# Fitting a helical minibinder to Nocardia RNA polymerase subunit beta

The target is DNA-directed RNA polymerase subunit beta from Nocardia, and the sequence here may be just one domain of it. The site combines a largely nonpolar helical face with neighbouring strands and loops, and includes a few charged side chains.

Target sequence: MRTEPPPWGTTAQQRCDYYRRACGIPAFIPEWCAQQILAPGAEISAITMPRILGLSVAADLMSAGHHGPISCYPPARRWMFLTEPDLPDDREPVGMAAANAGIVTDTDIPLPSPGARHAAARIWIVPPVSTAFPSRSAVVSALRRCAAQR

The binder has 64 residues arranged in three helices.

Starting sequence: MSEEELEKVKEKVREELEKEFKKISNSEEARKKFRAFMDYVLETIREETLLKLYKEILEEAEEQ

The predicted pose of the binder on its target:
């Protein structure tokens, strides 16, 4: 049943429109590459972590009723969780650096796009389906629980 | 790709990621959560996405 047309269409422009309109992601297609979709790092909230930690965190979040978009660049073996920022206290907590996790800042974030190749290619482990994302605090709490269970 | 081949790819991805997960967790509760999450992912994953993930997992395993 994976042959259905995707809800975001088949072109970079259609998918970019889907991210903006259905998911609230401030996506754009850069002038220098029609096959790439980016989101400004300053405008999107995201947490990256190693894949193996990401597996644990995602499983923990889903069991608690939270699930939201997770993307990756597969060769990097890192998962990126899109989040809603919490105000005012959602700072990088102590211990994220030790877990090789971090909050995304200062860079445009590549998003999955049809036709994107090589270093620009990204995939959704869990695709965005609405504007509802787990809060940054919820993801950080799950990360702390997963680290403590060792 | 046939549905049969697709299901074989999904099962291989699940097996390899479960091996990695077991390296860091001995908890049966955590393994249940992992399986539920993997079921969710694999039920909704698009074929193109699955093949990209599969390729990287296999290349990683061969490098070990």
């Amino acid at each position: 049943m994976r042959t259905e047309p995707p809800p975001w269409g088949t072109t970079a422009q259609q998918r970019c429109d889907y991210y903006r309109r259905a998911c609230g992601i401030p996506a754009f297609i850069p002038e220098w590459c029609a096959q790439q979709i980016l989101a400004p790092g300053a405008e999107i909230s995201a947490i990256t972590m190693p894949r193996i930690l990401g597996l644990s965190v995602a499983a923990d979040l889903m069991s608690a009723g939270h699930h939201g978009p997770i993307s990756c660049y597969p060769p990097a073996r890192r998962w990126m969780f899109l989040t809603e920022p919490d105000l005012p206290d959602d700072r990088e907590p102590v211990g994220m650096a030790a877990a090789n996790a971090g909050i995304v800042t200062d860079t445009d974030i590549p998003l999955p796009s049809p036709g994107a190749r090589h270093a620009a290619a990204r995939i959704w482990i869990v695709p965005p389906v609405s504007t509802a994302f787990p809060s940054r605090s919820a993801v950080v709490s799950a990360l702390r629980r997963c680290a403590a269970q060792r | 790709m046939s549905e049969e081949e697709l299901e074989k790819v999904k099962e291989k991805v699940r097996e390899e990621l479960e091996k990695e997960f077991k390296k860091i967790s001995n908890s049966e509760e955590a393994r249940k959560k992992f399986r539920a999450f993997m079921d969710y992912v694999l039920e909704t994953i698009r074929e193109e996405t699955l093949l990209k993930l599969y390729k990287e997992i296999l290349e990683e395993a061969e490098e070990q």

All structures and binding effects here are computed, not measured, and may be mistaken. Each candidate is built from the best design so far, called the reference, and compared with it. Replacements always refer to the binder.

## The central patch and the helix 3 contacts

The first candidate is K10I/L42A/E56Q. Binder Lys10 and Leu42 have no consistent contact with the target, while Gln56 replaces a helix 3 glutamate that rests on target Pro74 and Pro75. The combination is predicted to destabilize the complex severely. No reliable bound arrangement emerges, so contacts cannot explain the result. Shortening Leu42 might loosen the binder's own core, but that is a guess.

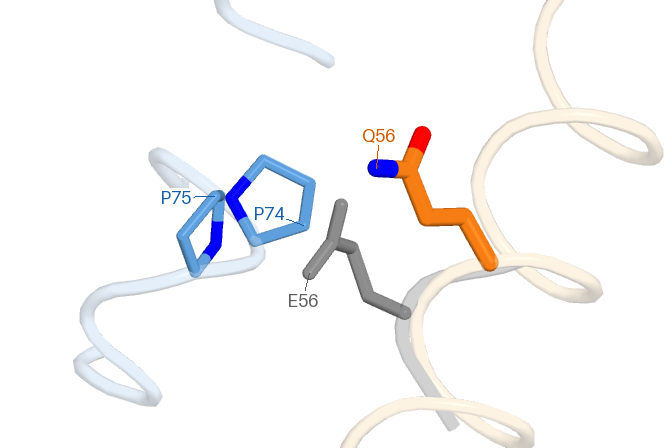
E56Q near target Pro74 and Pro75, with the candidate laid onto the reference pose, the old side chain in gray, the new one in orange and target residues in blue. The close-ups each come from a single predicted structure, whose polar contacts are dashed; the description keeps to bonds found in a majority of the models.

F37Y adds a hydroxyl to the helix 2 ring that sits among target Ala58, Ala59, Met62, Trp79 and Val126. Computed binding goes down sharply. The tyrosine keeps most of these neighbours but trades Val126 for Leu55. The likely problem is that a polar group enters a greasy pocket with no hydrogen bond to repay the cost of leaving water.

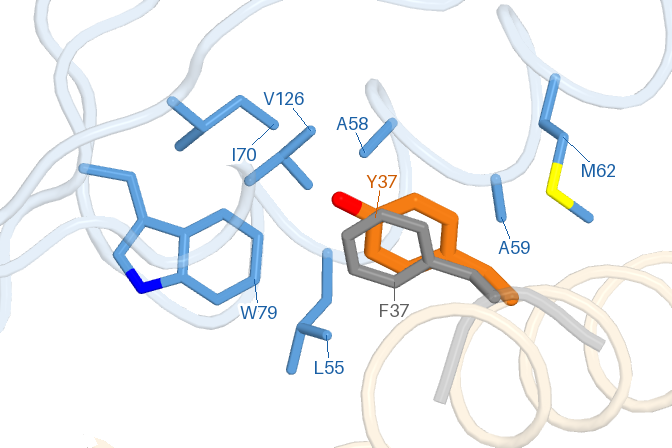
F37Y among target Leu55, Ala58, Ala59, Met62, Ile70, Trp79 and Val126.

In L42V/E43S/K52E, only Lys52 on helix 3 starts with a steady partner, target Ile123. The result is a large predicted loss. Glu52 still touches Ile123, the other two positions remain out of contact, and binder Arg46 loses its hydrogen bond to the backbone of target Glu4. Glutamate may cover isoleucine less well than lysine's longer carbon chain does, though the helix 2 replacements could also be responsible.

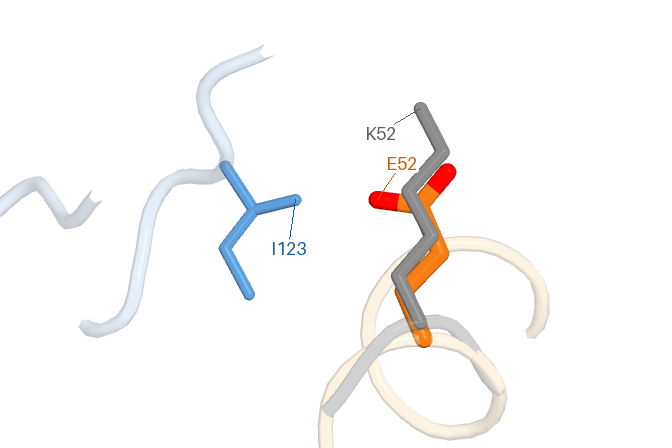
K52E beside target Ile123.

## The polar edges of helices 1 and 2

Next is E3T/K33L/T49V. Binder Glu3 has no regular partner, Thr49 touches target Ile123, and Lys33 lies across target Ala59 and Ser63 while forming a salt bridge with Asp60. This set is predicted to weaken binding greatly. Leu33 and Val49 preserve the packing, but the salt bridge disappears, as does the hydrogen bond from binder Arg46. Losing the charge pair is a plausible cause, although it is not tested alone.

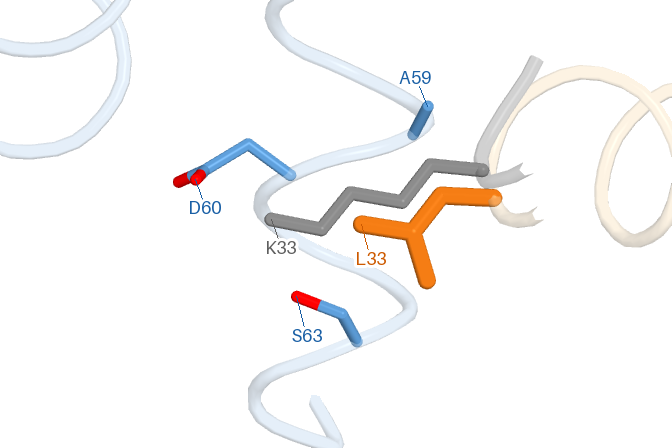
K33L with target Ala59, Asp60 and Ser63.

Y40D replaces the helix 2 ring that covers target Met62 and Val126. It is predicted to be damaging. Asp40 keeps Met62 and hydrogen-bonds to target His67, which binder Phe37 now touches too, but the Val126 contact and the hydrogen bond from binder Arg46 are gone. A new polar bond apparently does not make up for a broad aromatic surface.

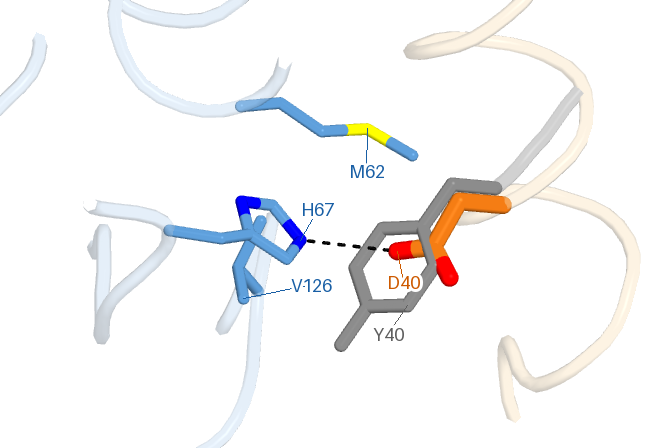
Y40D with target Met62, His67 and Val126.

E20D shortens the helix 1 acid that pairs with target Arg51. It is predicted to be tolerated, with essentially no change, so the starting design remains the reference. Asp20 holds the salt bridge and touches target Ile52. Binder Phe21 picks up target Leu55 and binder Leu53 picks up target Ile125, while binder Thr49 leaves target Ile123. With the charge preserved, these shifts seem to balance.

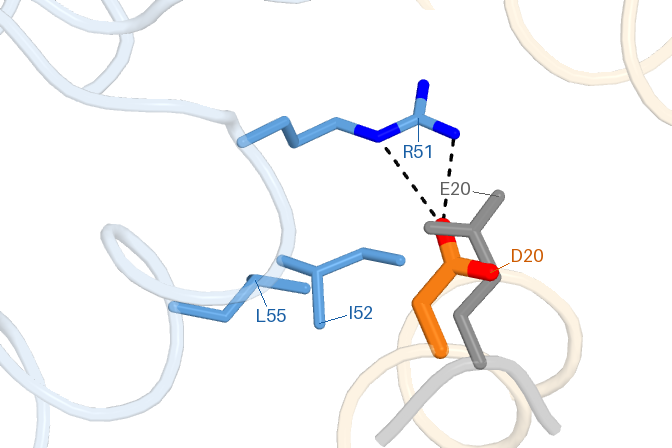
E20D near target Arg51, Ile52 and Leu55.

## The arginine pair and the loop prolines

I24L/I45E/E60D alters Ile24, which touches target Ile52, the loop residue Ile45, which has no steady partner, and Glu60, which bridges target Arg51 and Arg77. Computed binding falls a long way. Leu24 keeps its contact and Glu45 reaches target Pro127, but binder Asp60 pairs only with Arg51. Binder Leu17, Tyr40 and Val41 also lose packing. The shorter acid may be unable to span both arginines, though the blame could be shared.

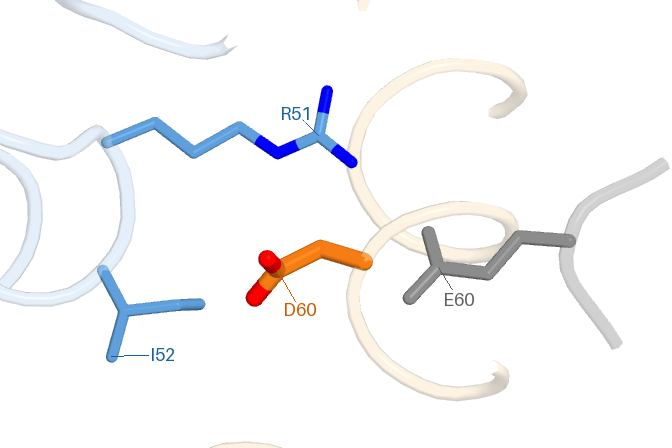
E60D near target Arg51 and Ile52, with the old binder laid onto the new pose.

T44V/E56Q/I57L involves Thr44, with no lasting target contact, Glu56, against target Pro74 and Pro75, and Ile57, which grazes target Arg51. Together they are predicted to stabilize the complex, and this candidate becomes the reference. Val44 now meets target Pro127, Gln56 keeps Pro74, and Leu57 still only brushes Arg51. Binder Glu20 and Phe21 gain target Leu55, and binder Phe37 gains target Ile70, while binder Leu17 and Arg46 give up some contacts. Swapping threonine's hydroxyl for a methyl plausibly suits the nonpolar proline ring, but no single replacement can be credited.

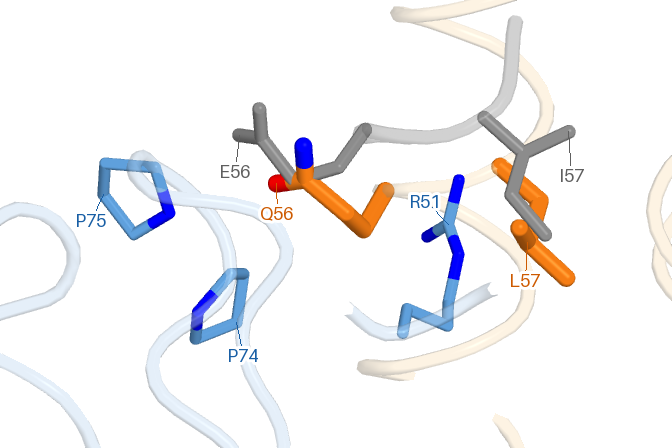
E56Q and I57L with target Arg51, Pro74 and Pro75.

## The aromatic side chains and the acid on helix 3

F21V/Y40S/L57Y changes all three helices. In the reference, Phe21 lies on target Leu55 and Ser56, Tyr40 covers target Met62, His67 and Val126, and Leu57 skims target Arg51. The predicted loss is large. The candidate has no dependable placement on the target, so its contacts cannot be read. Removing two interface rings probably costs too much packing, and the added bulk at position 57 may contribute.

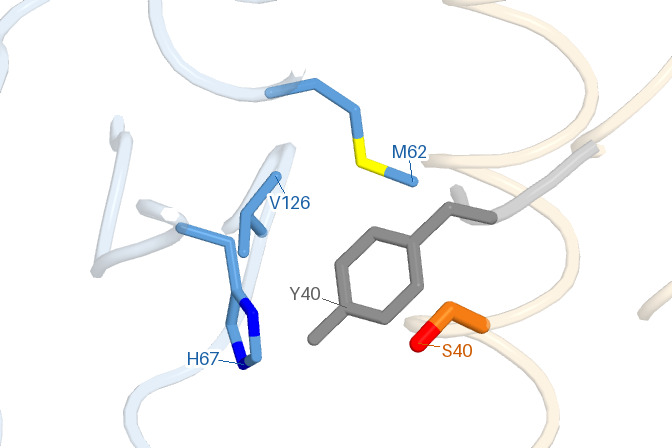
Y40S with target Met62, His67 and Val126.

I24V/E60R trims the side chain on target Ile52 and reverses the charge facing target Arg51 and Arg77. The pair is predicted to be very damaging. Val24 retains its contact, while Arg60 still lies against Arg77 but brings positive charge close to both arginines. Binder Glu20 also slips off target Leu55. Repulsion in place of attraction is the most natural explanation.

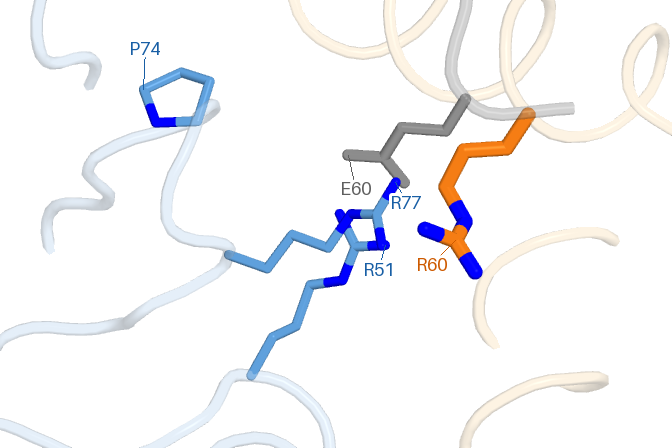
E60R with target Arg51, Pro74 and Arg77.

F21L/F37V puts aliphatic side chains in place of Phe21, on target Leu55 and Ser56, and Phe37, in the central pocket. This is predicted to weaken binding substantially. Leu21 makes no steady contact, and Val37 touches target Ala58, Ala59 and Met62 but no longer Ile70, Trp79 or Val126. Binder Gln56 gains target Pro75, while several other peripheral contacts fade. Both new side chains appear too small to do what the rings did.

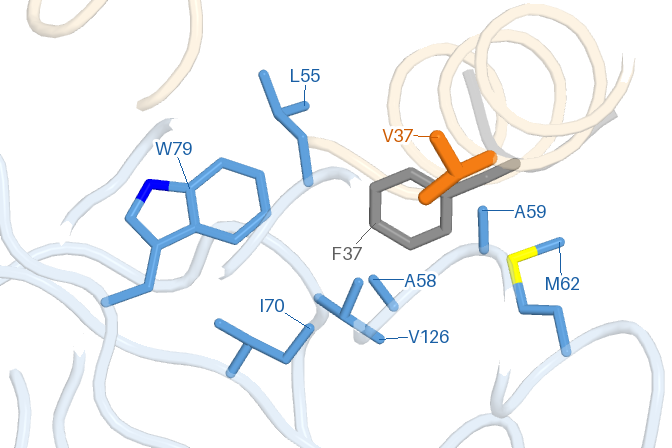
F37V among target Leu55, Ala58, Ala59, Met62, Ile70, Trp79 and Val126.

E43Y/E60Y exchanges two acids for tyrosines: Glu43, which only just reaches target Arg2, and Glu60, the partner of the arginine pair. Computed binding goes down. Tyr43 finds no stable partner, and Tyr60 leans on target Arg77 without either salt bridge. Binder Glu20, Val44 and Arg46 lose contacts as well. Packing at position 60 seems a poor substitute for negative charge, although position 43 may play a part.

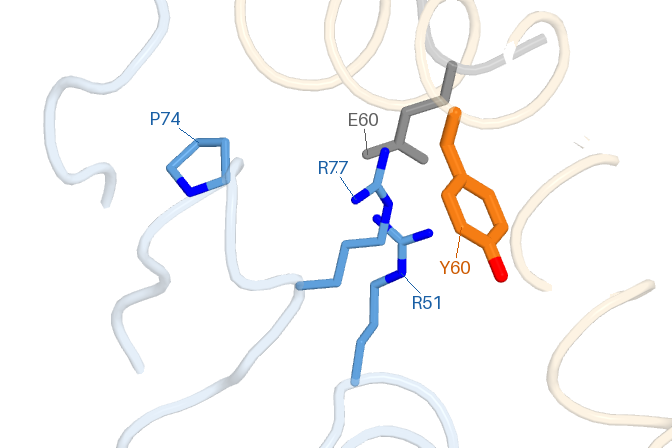
E60Y with target Arg51, Pro74 and Arg77.

## Helix 1 beside target Arg51

E20D is now tried in the design carrying T44V/E56Q/I57L, where Glu20 pairs with target Arg51 and touches target Ile52 and Leu55. It is predicted to strengthen binding and joins the reference. Asp20 keeps the salt bridge and Ile52. Binder Ile24 gains target Leu53 and binder Gln56 gains target Pro75, while binder Phe37, Tyr40 and Arg46 shed some packing. These mixed changes do not clearly explain the gain. Since the same replacement was neutral earlier, its value evidently depends on the rest of the binder.

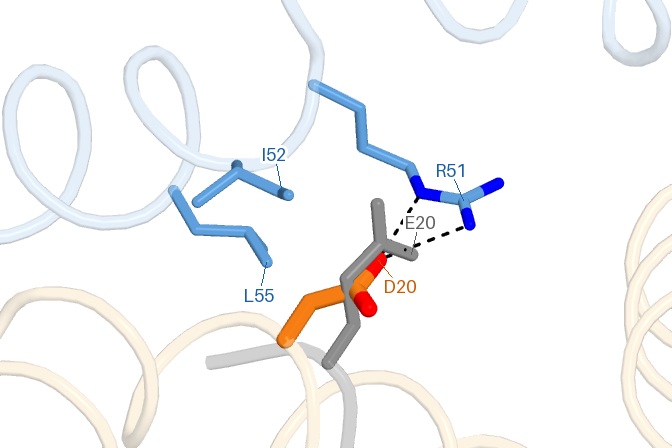
E20D beside target Arg51, Ile52 and Leu55.

D20Q turns that aspartate, paired with target Arg51 and resting on target Ile52, into a longer, neutral amide. A steep predicted loss follows. Gln20 still touches Ile52 but offers Arg51 only a hydrogen bond. Binder Phe21 and Ile24 lose contacts, while Phe34 and Tyr40 gain some. Glutamate is about the same size as glutamine and is accommodated here, so the missing charge is the likelier cause.

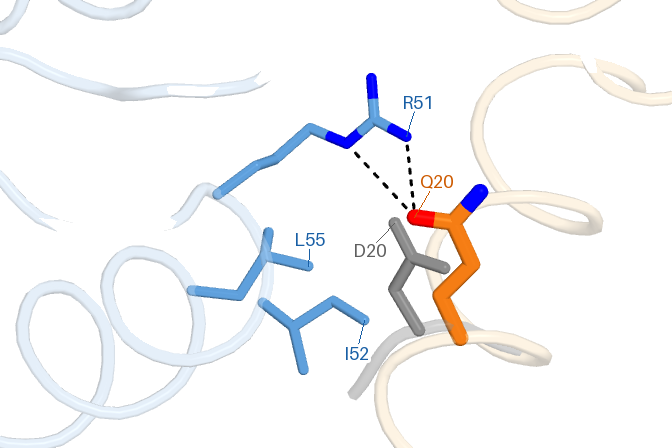
D20Q beside target Arg51, Ile52 and Leu55.

## Helix 3 along the strand and loops

T49S/K52I changes two residues that both lie against target Ile123. The pair is predicted to be advantageous and is carried forward. Both positions keep that contact, and binder Ile52 also reaches target His118. Binder Phe37 regains target Ile70, and binder Tyr40 regains target Val126 and hydrogen-bonds to His67. A nonpolar side chain at position 52 probably suits this surface, which would fit the earlier loss with glutamate, but Ser49's share cannot be separated.

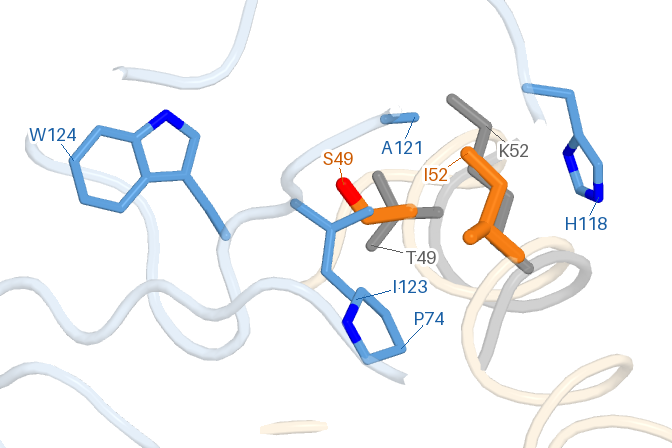
K52I and T49S with target Pro74, His118, Ala121, Ile123 and Trp124.

E63L replaces an acid near the binder's C terminus that forms a salt bridge with target Arg77. Computed binding stays about level, and the reference keeps Glu63. Leu63 makes no consistent target contact. The lost bridge may be worth little because it lies at the end of a helix and binder Glu60 already engages the same arginine.

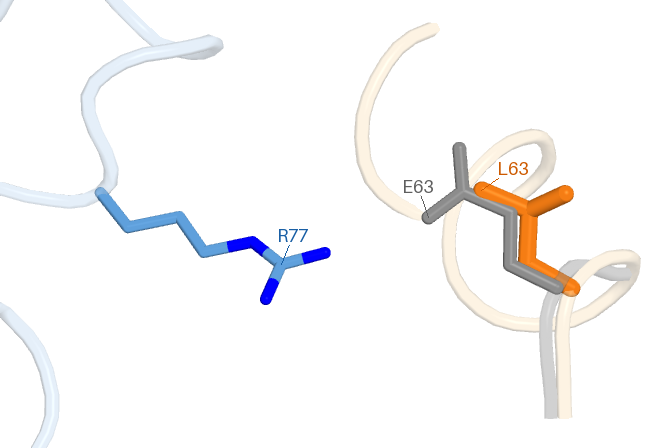
E63L near target Arg77.

## What this target wants from a binder

The best design overall carries E20D/T44V/T49S/K52I/E56Q/I57L. It shows a large predicted gain over the start, and its interface is modelled with confidence.

Final sequence: MSEEELEKVKEKVREELEKDFKKISNSEEARKKFRAFMDYVLEVIREESLLILYKQLLEEAEEQ

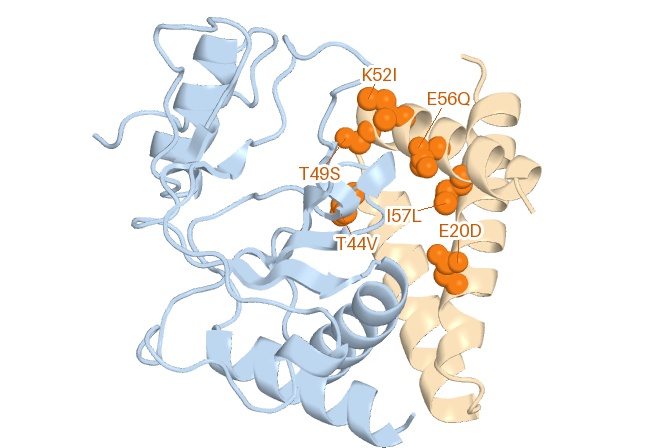
The whole final complex, with the target in pale blue, the binder in pale orange and side chains that differ from the start as orange spheres.

The predictions favor an aromatic centre on the binder: Phe37 in the pocket around target Met62, Ile70 and Trp79, Tyr40 across target Met62, His67 and Val126, and Phe21 on target Leu55 and Ser56. Alongside it they favor modest nonpolar side chains, with Val44 at target Pro127 and binder Ile52 at target His118 and Ile123, although each arrived with other replacements.

Around this centre, they favor complementary charges. Binder position 20 needs an acid for target Arg51, preferably aspartate in the later background. Candidates with several replacements also support a full-length glutamate at position 60 for target Arg51 and Arg77, and lysine at position 33 for target Asp60. The bridge from binder Glu63 looks optional. For predicted binding, the changes to avoid are adding a hydroxyl at position 37, shrinking the interface rings, and neutralizing or reversing the charges at positions 20 and 60.